# Designing a nanobody against ribosomal protein uL22

The target is bacterial large ribosomal subunit protein uL22: MTATAALRHLRMSPRKLRPLCNEVRGKKVGDAVSFLMACRRKAAVPLLKLVRSAVANADRKGGVDVDNLYIRELLCDQGVTMKRWLTRAKGSASPILKRSSHLKVVLDEFTQ

The starting nanobody, numbered sequentially along its chain: QVQLQESGGGLVQAGGSLRLSCAASEHTDNIRATGWFRQAPGKEREFVAAIYLFFDKTYYADSVKGRFTISRDNAKRTQYLQMSSLKPEDTAVYYCAAQRRFGKVRTEENYDYWGQGTQVTVSS

Modelled complex:
């Protein structure tokens, strides 16, 4: 059985999220949570929320043992990018890009 | 290090209820799971209930499902075991325990911290 969760329109750049996604993809859920909790990067916070939501969804479907779950897929897609302009010295402006992300996790059961 | 102290044990008649408490001596930020085990006279210590704190996911031994409820009060750093419909076979010393790293919650070897135990006696 599989369970999923998604976090859309996250106000955080994929550049900050993907390294953590790569670190935890394929891990047992407990190991992934341990890694993310020890990580001091702000991007760990939404990933922890995402994993927690996916486990809750798995539990709703039929009550699973968290010890038997692993992260089968963890996708980080680019969302909408908003532009803002910084007014600078006469005759120039610098763009500020406000990037967003969509996250999706798929949990699956494994056999020992 | 974290020290655990059980309380709430005692003598109760069959069909009665008790609530056990397990207080931690300090912050439990790095505690991943807490659980309860029990040991009856002449028997091996056995799993009763546990909770993974991050997931708020509870586990119960088959012998106590539907009768016991594990819960946690985050503000007080205390976990509880509400025992209902108690039977004489529930008579045992009850130990609370905690894990620092995720591991199977039913396996006592995966627990790093243990309390001293509290006696629960269920009379006929």
């Amino acid at each position: 059985m599989t369970a999923t969760a998604a976090l859309r329109h996250l106000r955080m750049s994929p550049r900050k999220l993907r390294p953590l996604c790569n670190e935890v993809r394929g891990k047992k859920v407990g190991d992934a949570v341990s890694f993310l909790m020890a990580c001091r990067r702000k991007a760990a916070v939404p990933l922890l929320k995402l994993v927690r939501s996916a486990v809750a969804n798995a539990d709703r479907k039929g009550g699973v043992d968290v010890d038997n779950l692993y992260i089968r897929e963890l996708l980080c897609d680019q969302g909408v990018t908003m532009k803002r302009w910084l007014t600078r010295a006469k005759g120039s402006a610098s763009p500020i890009l406000k990037r967003s992300s969509h996250l999706k996790v798929v949990l699956d059961e494994f056999t020992q | 290090q974290v020290q655990l102290q059980e309380s709430g044990g005692g003598l109760v008649q069959a069909g009665g209820s008790l609530r056990l408490s397990c207080a931690a001596s300090e912050h439990t930020d790095n505690i991943r799971a807490t659980g309860w085990f029990r040991q009856a006279p002449g028997k091996e210590r056995e799993f009763v209930a546990a909770i993974y704190l991050f997931f708020d996911k509870t586990y119960y031994a088959d012998s106590v499902k539907g009768r016991f409820t594990i819960s946690r009060d985050n503000a007080k750093r205390t976990q509880y075991l509400q025992m209902s419909s108690l039977k004489p076979e529930d008579t045992a010393v009850y130990y609370c325990a905690a894990q620092r790293r995720f591991g199977k919650v039913r396996t006592e070897e995966n627990y790093d911290y243990w309390g001293q135990g509290t006696q629960v006696t269920v009379s006929s």

Every structure and binding outcome here is a computational prediction, not a measurement.

## Candidate 1

What happens with arginine in place of the binder's Tyr52 and valine in place of Phe55, both in CDR2? Predicted affinity falls sharply. Tyr52 lay against target Val66 and Asp67, hydrogen-bonding to the latter, while Phe55 covered target Val29, Val33, Val55 and Val66. The candidate has no reliable placement, perhaps because this greasy patch needs the rings.

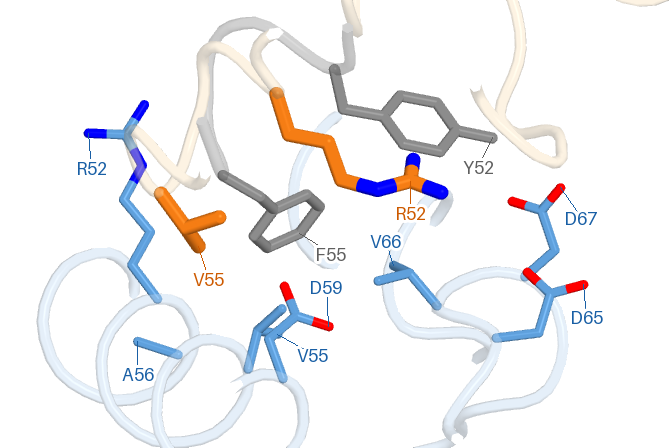
Arg52 and Val55 near target Val55, Val66 and Asp67, with old side chains gray, new ones orange and target residues blue. Dashes in these pictures mark polar contacts in a single prediction; the text goes by what most predictions agree on, which may be fewer bonds.

## Candidate 2

How about lysine in place of Tyr52, with aspartate in place of CDR3's Lys104? This scores far below the starting design. Both original residues touched target Asp67, and the new binding mode is uncertain. Aspartate could repel that acidic neighbor.

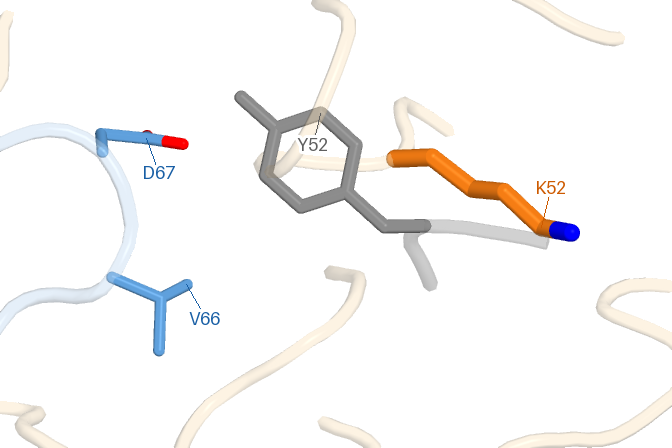
The Lys52 mutation beside target Val66 and Asp67.

## Candidate 3

Can leucine stand in place of CDR1's Arg32, and isoleucine in place of Phe54? The pair is computed to be unfavorable. Arg32 touched target Met37, and Phe54 nestled among target Val33, Met37, Leu48 and Arg52. No dependable complex emerges to show what replaces those contacts.

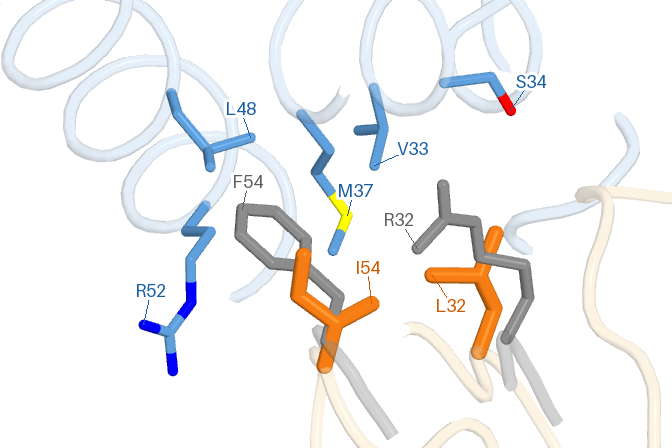
Leu32 and Ile54 near target Val33, Met37, Leu48 and Arg52.

## Candidate 4

What of isoleucine in place of Tyr52 and leucine in place of Phe54? Predicted affinity falls a long way, and the docking is uncertain. Both mutations stay hydrophobic, but branched chains may not reproduce flat rings against target Val66 and Met37.

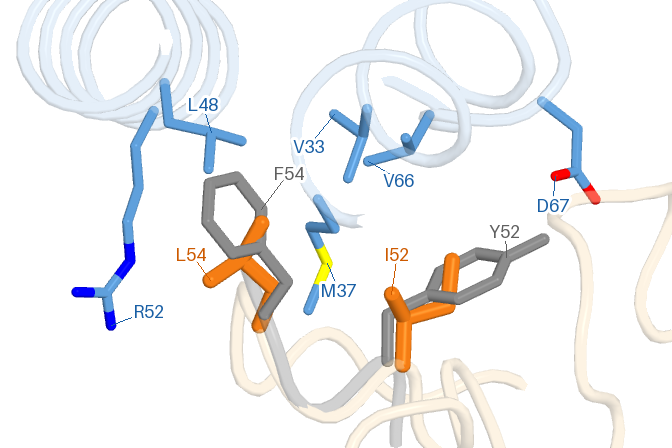
Ile52 and Leu54 with target Met37, Leu48, Val66 and Asp67.

## Candidate 5

Suppose leucine in place of Phe54 comes with isoleucine in place of CDR3's Val105? The candidate scores well below the start, with no trustworthy placement. Val105 only grazed target Asp67, so suspicion falls on losing the more involved Phe54.

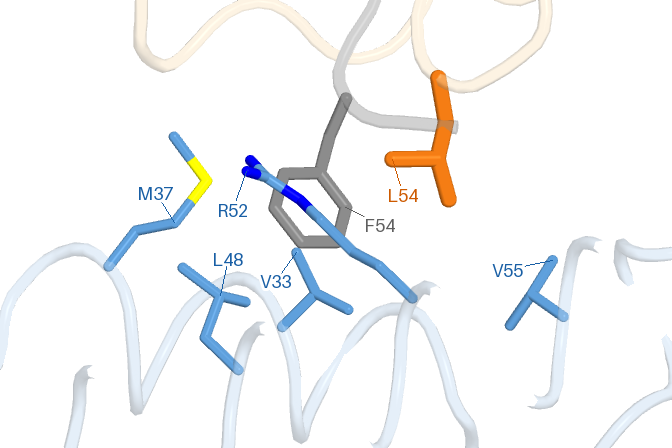
The Leu54 mutation among target Val33, Met37, Leu48 and Arg52.

## Candidate 6

What follows from isoleucine in place of CDR2's Lys57 and tyrosine in place of CDR3's Phe102? Predicted affinity rises sharply, and this becomes the current lead. Ile57 still touches target Asp59, without lysine's salt bridge. Tyr102 keeps phenylalanine's contact with target Gly30 but loses Val33.

Elsewhere, binder Tyr59 trades its hydrogen bond to target Asp65 for one to the Val64 backbone, and Lys104 gains a salt bridge with Asp65. Binder Arg32 leaves Met37, and Tyr52 loses its bond to Asp67. The interface may settle better overall, but neither mutation can take sole credit.

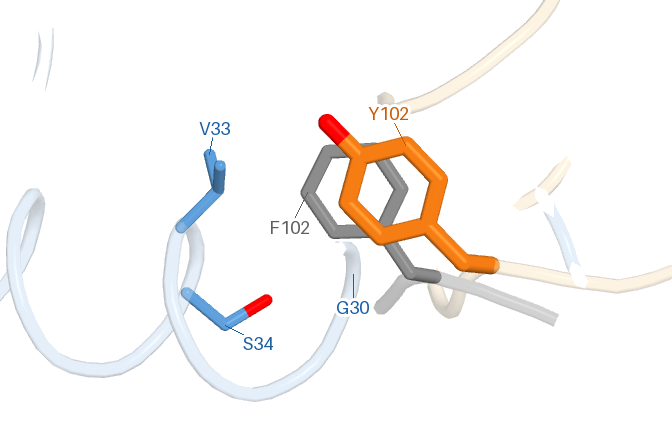
The Tyr102 mutation near target Gly30, Val33 and Ser34.

## Candidate 7

How does the new lead take tyrosine in place of Phe54 and valine in place of Phe55? The change is computed to be strongly unfavorable, leaving the binding mode unresolved. Both phenylalanines pressed on target Val33 and Arg52. A hydroxyl may suit this largely nonpolar surface poorly, and valine offers less coverage.

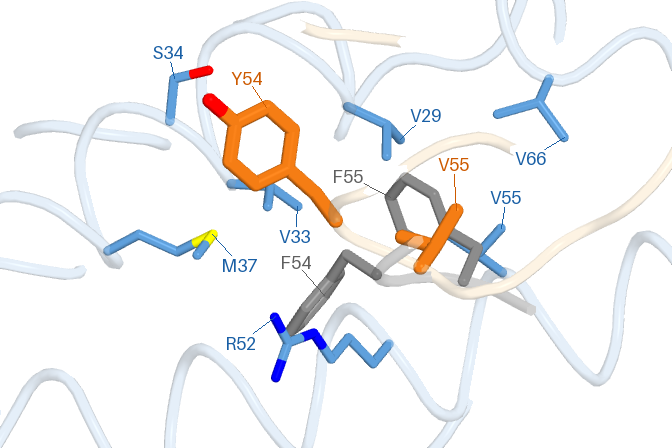
Tyr54 and Val55 near target Val33, Met37, Arg52 and Val66.

## Candidate 8

Is there room for tryptophan in place of Phe54 and isoleucine in place of CDR3's Gly103? The result scores far below the current lead and docks unreliably. Tryptophan might crowd the site at target Met37 and Leu48, while replacing glycine, which only brushed target Asp67, could strain the loop.

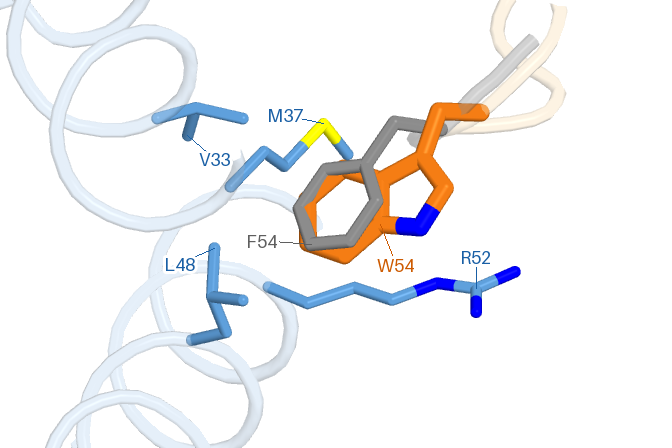
The Trp54 mutation against target Val33, Met37, Leu48 and Arg52.

## Candidate 9

What about glutamate in place of Tyr52 and glycine in place of Phe54? Predicted affinity falls steeply, with no credible arrangement found. Glycine leaves nothing to fill Phe54's site, and glutamate swaps a ring on target Val66 for a negative charge near two target aspartates.

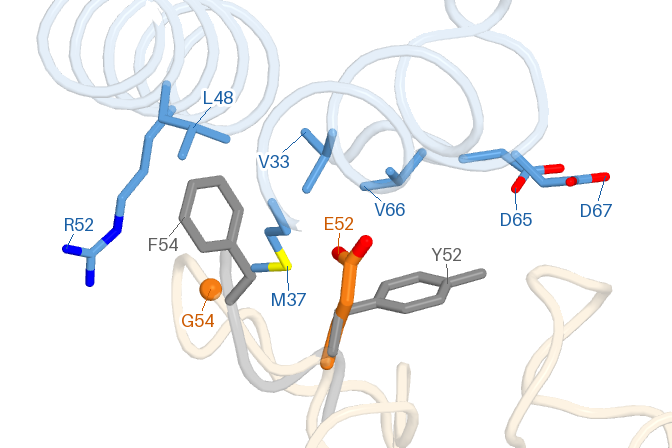
Glu52 and Gly54, overlaid on the earlier design's pose, near target Met37, Leu48, Asp65, Val66 and Asp67.

## Candidate 10

Consider phenylalanine in place of Tyr52 and alanine in place of Phe55: how do they fare? They score far below the lead, and the placement is doubtful. Position 52 keeps a ring, so the likelier cost is alanine's inability to span target Val33, Arg52, Val55 and Val66.

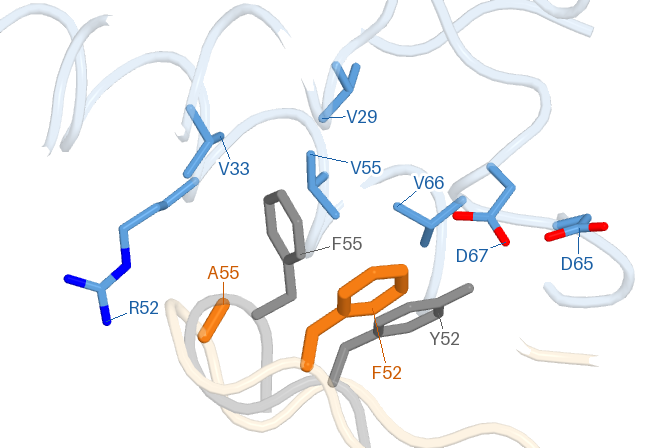
Phe52 and Ala55 near target Val33, Arg52, Val55 and Val66.

## Candidate 11

And phenylalanine in place of Tyr52 with isoleucine in place of Phe55? This too is computed to be highly unfavorable, without a settled binding mode. Isoleucine may still lack the breadth for the target's valines, though a cost from losing Tyr52's hydroxyl remains possible.

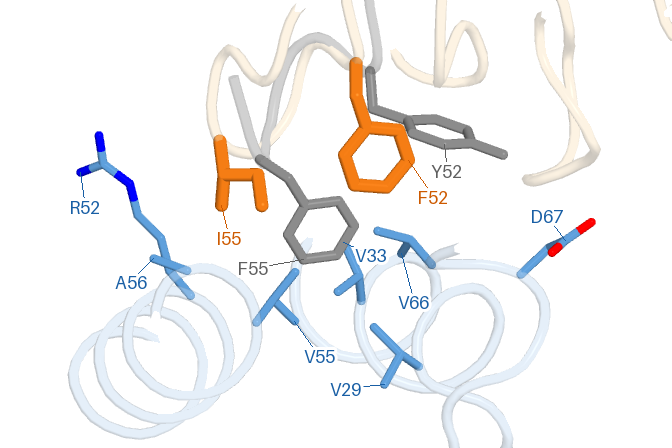
Phe52 and Ile55 near target Val29, Val33, Val55 and Val66.

## Candidate 12

What comes of methionine in place of CDR1's Thr34 and tyrosine in place of CDR3's Arg101? Predicted affinity rises, and both mutations join the lead. Neither position touches the target consistently, before or after, so contacts do not explain the gain.

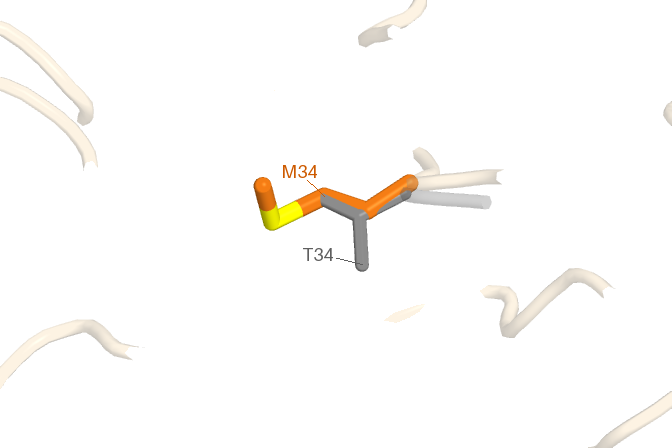
The Met34 mutation, with no target residue close enough to draw.

## Candidate 13

Would tryptophan in place of Phe55 work alongside glutamine in place of CDR2's Asp56? The candidate scores far below the lead. Tryptophan meets the same target residues as phenylalanine, while glutamine loses aspartate's faint contact with target Arg52. A poorer ring fit or the missing negative charge could matter, but the contacts leave this open.

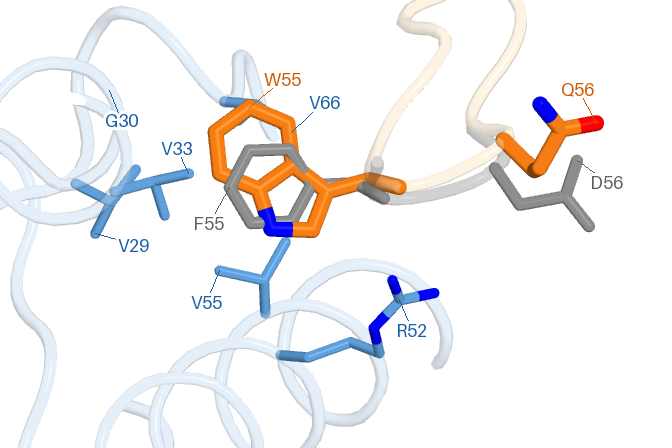
Trp55 and Gln56 near target Val29, Val33, Arg52, Val55 and Val66.

## Candidate 14

What do valine in place of Tyr52 and serine in place of Lys104 do? Predicted affinity falls heavily. Val52 loses tyrosine's steady contact with target Val66, presumably being too short. Ser104 gives up salt bridges with target Asp65 and Asp67, making a backbone hydrogen bond to Asp67 instead.

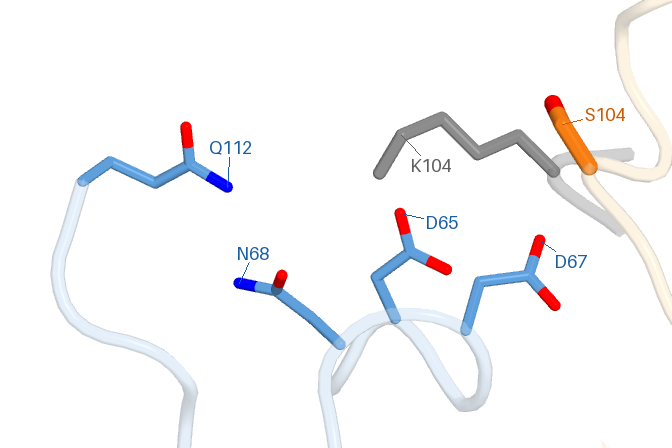
The Ser104 mutation near target Asp65 and Asp67.

## Candidate 15

What if serine in place of Lys104 accompanies valine in place of Arg32? This scores above the lead, and both mutations are carried forward. Arg32's hydrogen bond to target Ser34 disappears, with valine making no lasting contact, and Ser104 again replaces the salt bridges with a backbone bond to Asp67. The contacts hardly explain the gain, but those bridges appear dispensable, which points to Val52 as the previous candidate's problem.

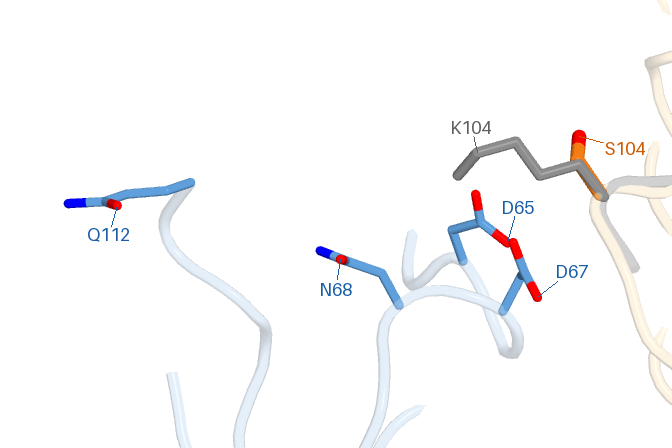
The Ser104 mutation with target Asp65, Asp67 and Asn68.

## Candidate 16

How do isoleucine in place of Tyr52 and tyrosine in place of Phe54 compare? They are computed to be very unfavorable. Yet Ile52 still touches target Val66, and Tyr54 keeps phenylalanine's contacts while adding a hydrogen bond to the target's Leu48 backbone. The loss is not evident from the contacts; perhaps burying a hydroxyl costs more than its bond repays.

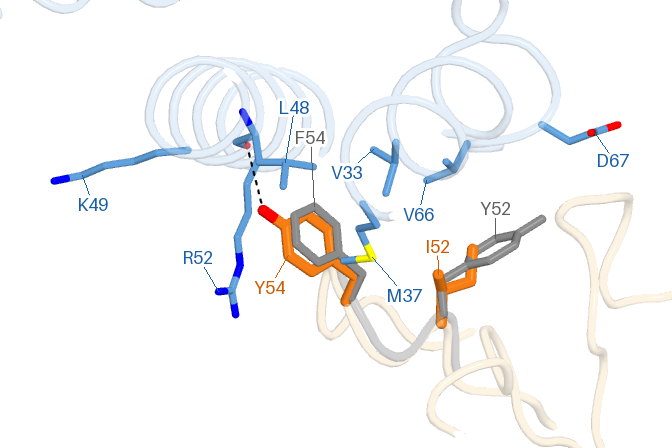
Ile52 and Tyr54 near target Met37, Leu48, Arg52 and Val66.

## Candidate 17

Now, what about phenylalanine in place of CDR2's Tyr59 and leucine in place of Tyr102? Predicted affinity falls markedly, and the docking becomes uncertain. Phenylalanine lacks the hydroxyl for Tyr59's hydrogen bonds to the backbone of target Val64 and Val66, and leucine removes the ring resting on target Gly30.

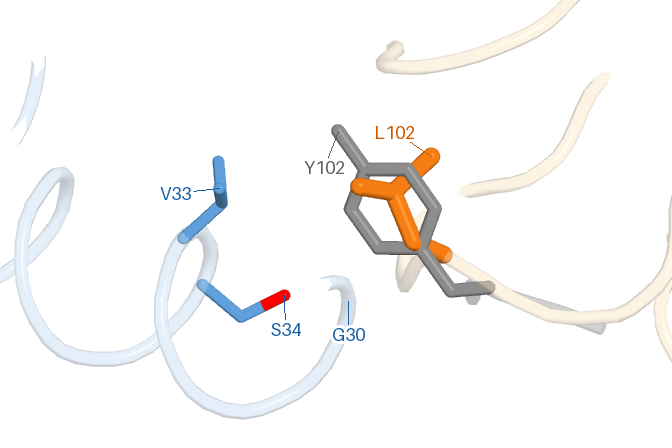
The Leu102 mutation near target Gly30, Val33 and Ser34.

## Candidate 18

Does the interface accept asparagine in place of Phe55 and methionine in place of Ile57? The pair scores far below the lead, with no convincing placement. Small, polar asparagine seems ill suited to the valine patch, and flexible methionine may not match Ile57's fit against target Val55, Asp59 and Val66.

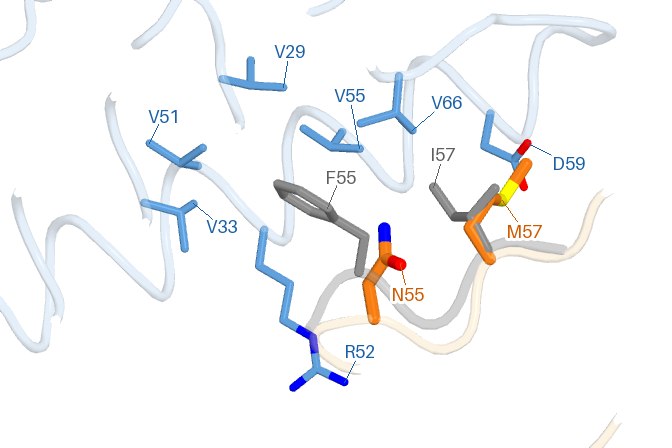
Asn55 and Met57, overlaid on the earlier design's pose, near target Val33, Val55, Asp59 and Val66.

## Candidate 19

What results from glutamate in place of Asp56 and leucine in place of Tyr59? Predicted affinity falls substantially. Glu56 turns a glancing contact with target Arg52 into a salt bridge, but Leu59 loses both bonds to the target backbone and only skims Asp65. The nanobody shifts, suggesting that Tyr59 helps hold it in position.

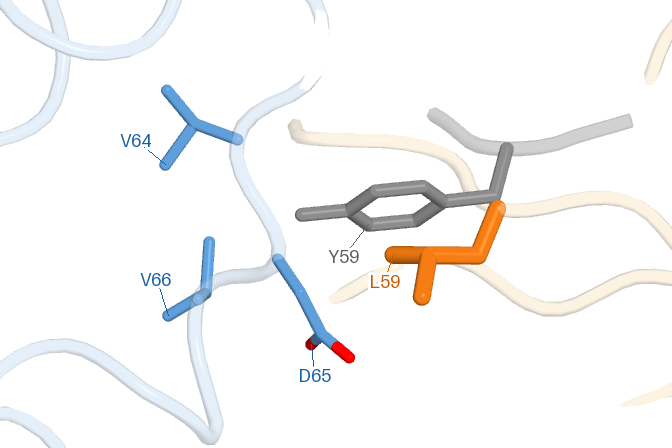
The Leu59 mutation beside target Val64, Asp65 and Val66.

## What the target wants

The best design is candidate 15, which has a confidently modelled interface and scores far above the start: QVQLQESGGGLVQAGGSLRLSCAASEHTDNIVAMGWFRQAPGKEREFVAAIYLFFDITYYADSVKGRFTISRDNAKRTQYLQMSSLKPEDTAVYYCAAQRYYGSVRTEENYDYWGQGTQVTVSS

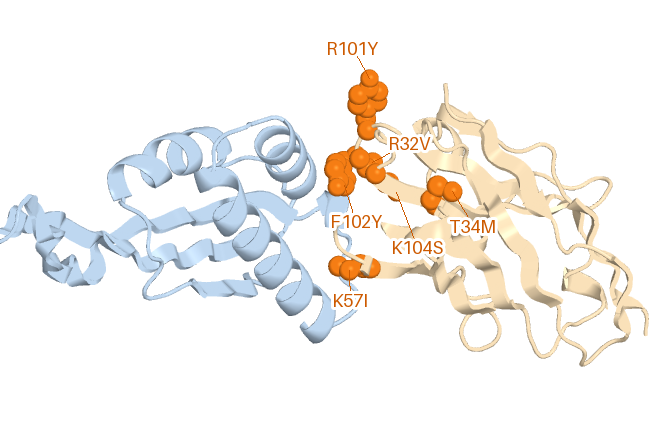
The final complex, with the target pale blue, the binder pale orange and side chains that differ from the start as orange spheres.

The predictions favor an aromatic CDR2 on the target's hydrophobic helical surface. Binder Phe54 sits among target Val33, Met37, Leu48 and Arg52, with a backbone hydrogen bond to that arginine. Binder Phe55 covers the neighboring valines, Tyr52 rests on target Val66, and Tyr59 supplies a hydroxyl for the backbone of target Val64 and Val66.

Around this core, they favor nonpolar Ile57 against target Val55, Asp59 and Val66, Tyr102's ring on target Gly30, and small Ser104, whose backbone bonds to target Asp67. Binder Val32, Met34 and Tyr101 are retained without steady target contacts.

Because mutations came in pairs, individual contributions remain inferences. Still, every candidate altering binder position 52, 54, 55 or 59 scores below its lead, so the predictions advise against shrinking, enlarging or changing the polarity of those rings, even to gain a hydrogen bond or salt bridge.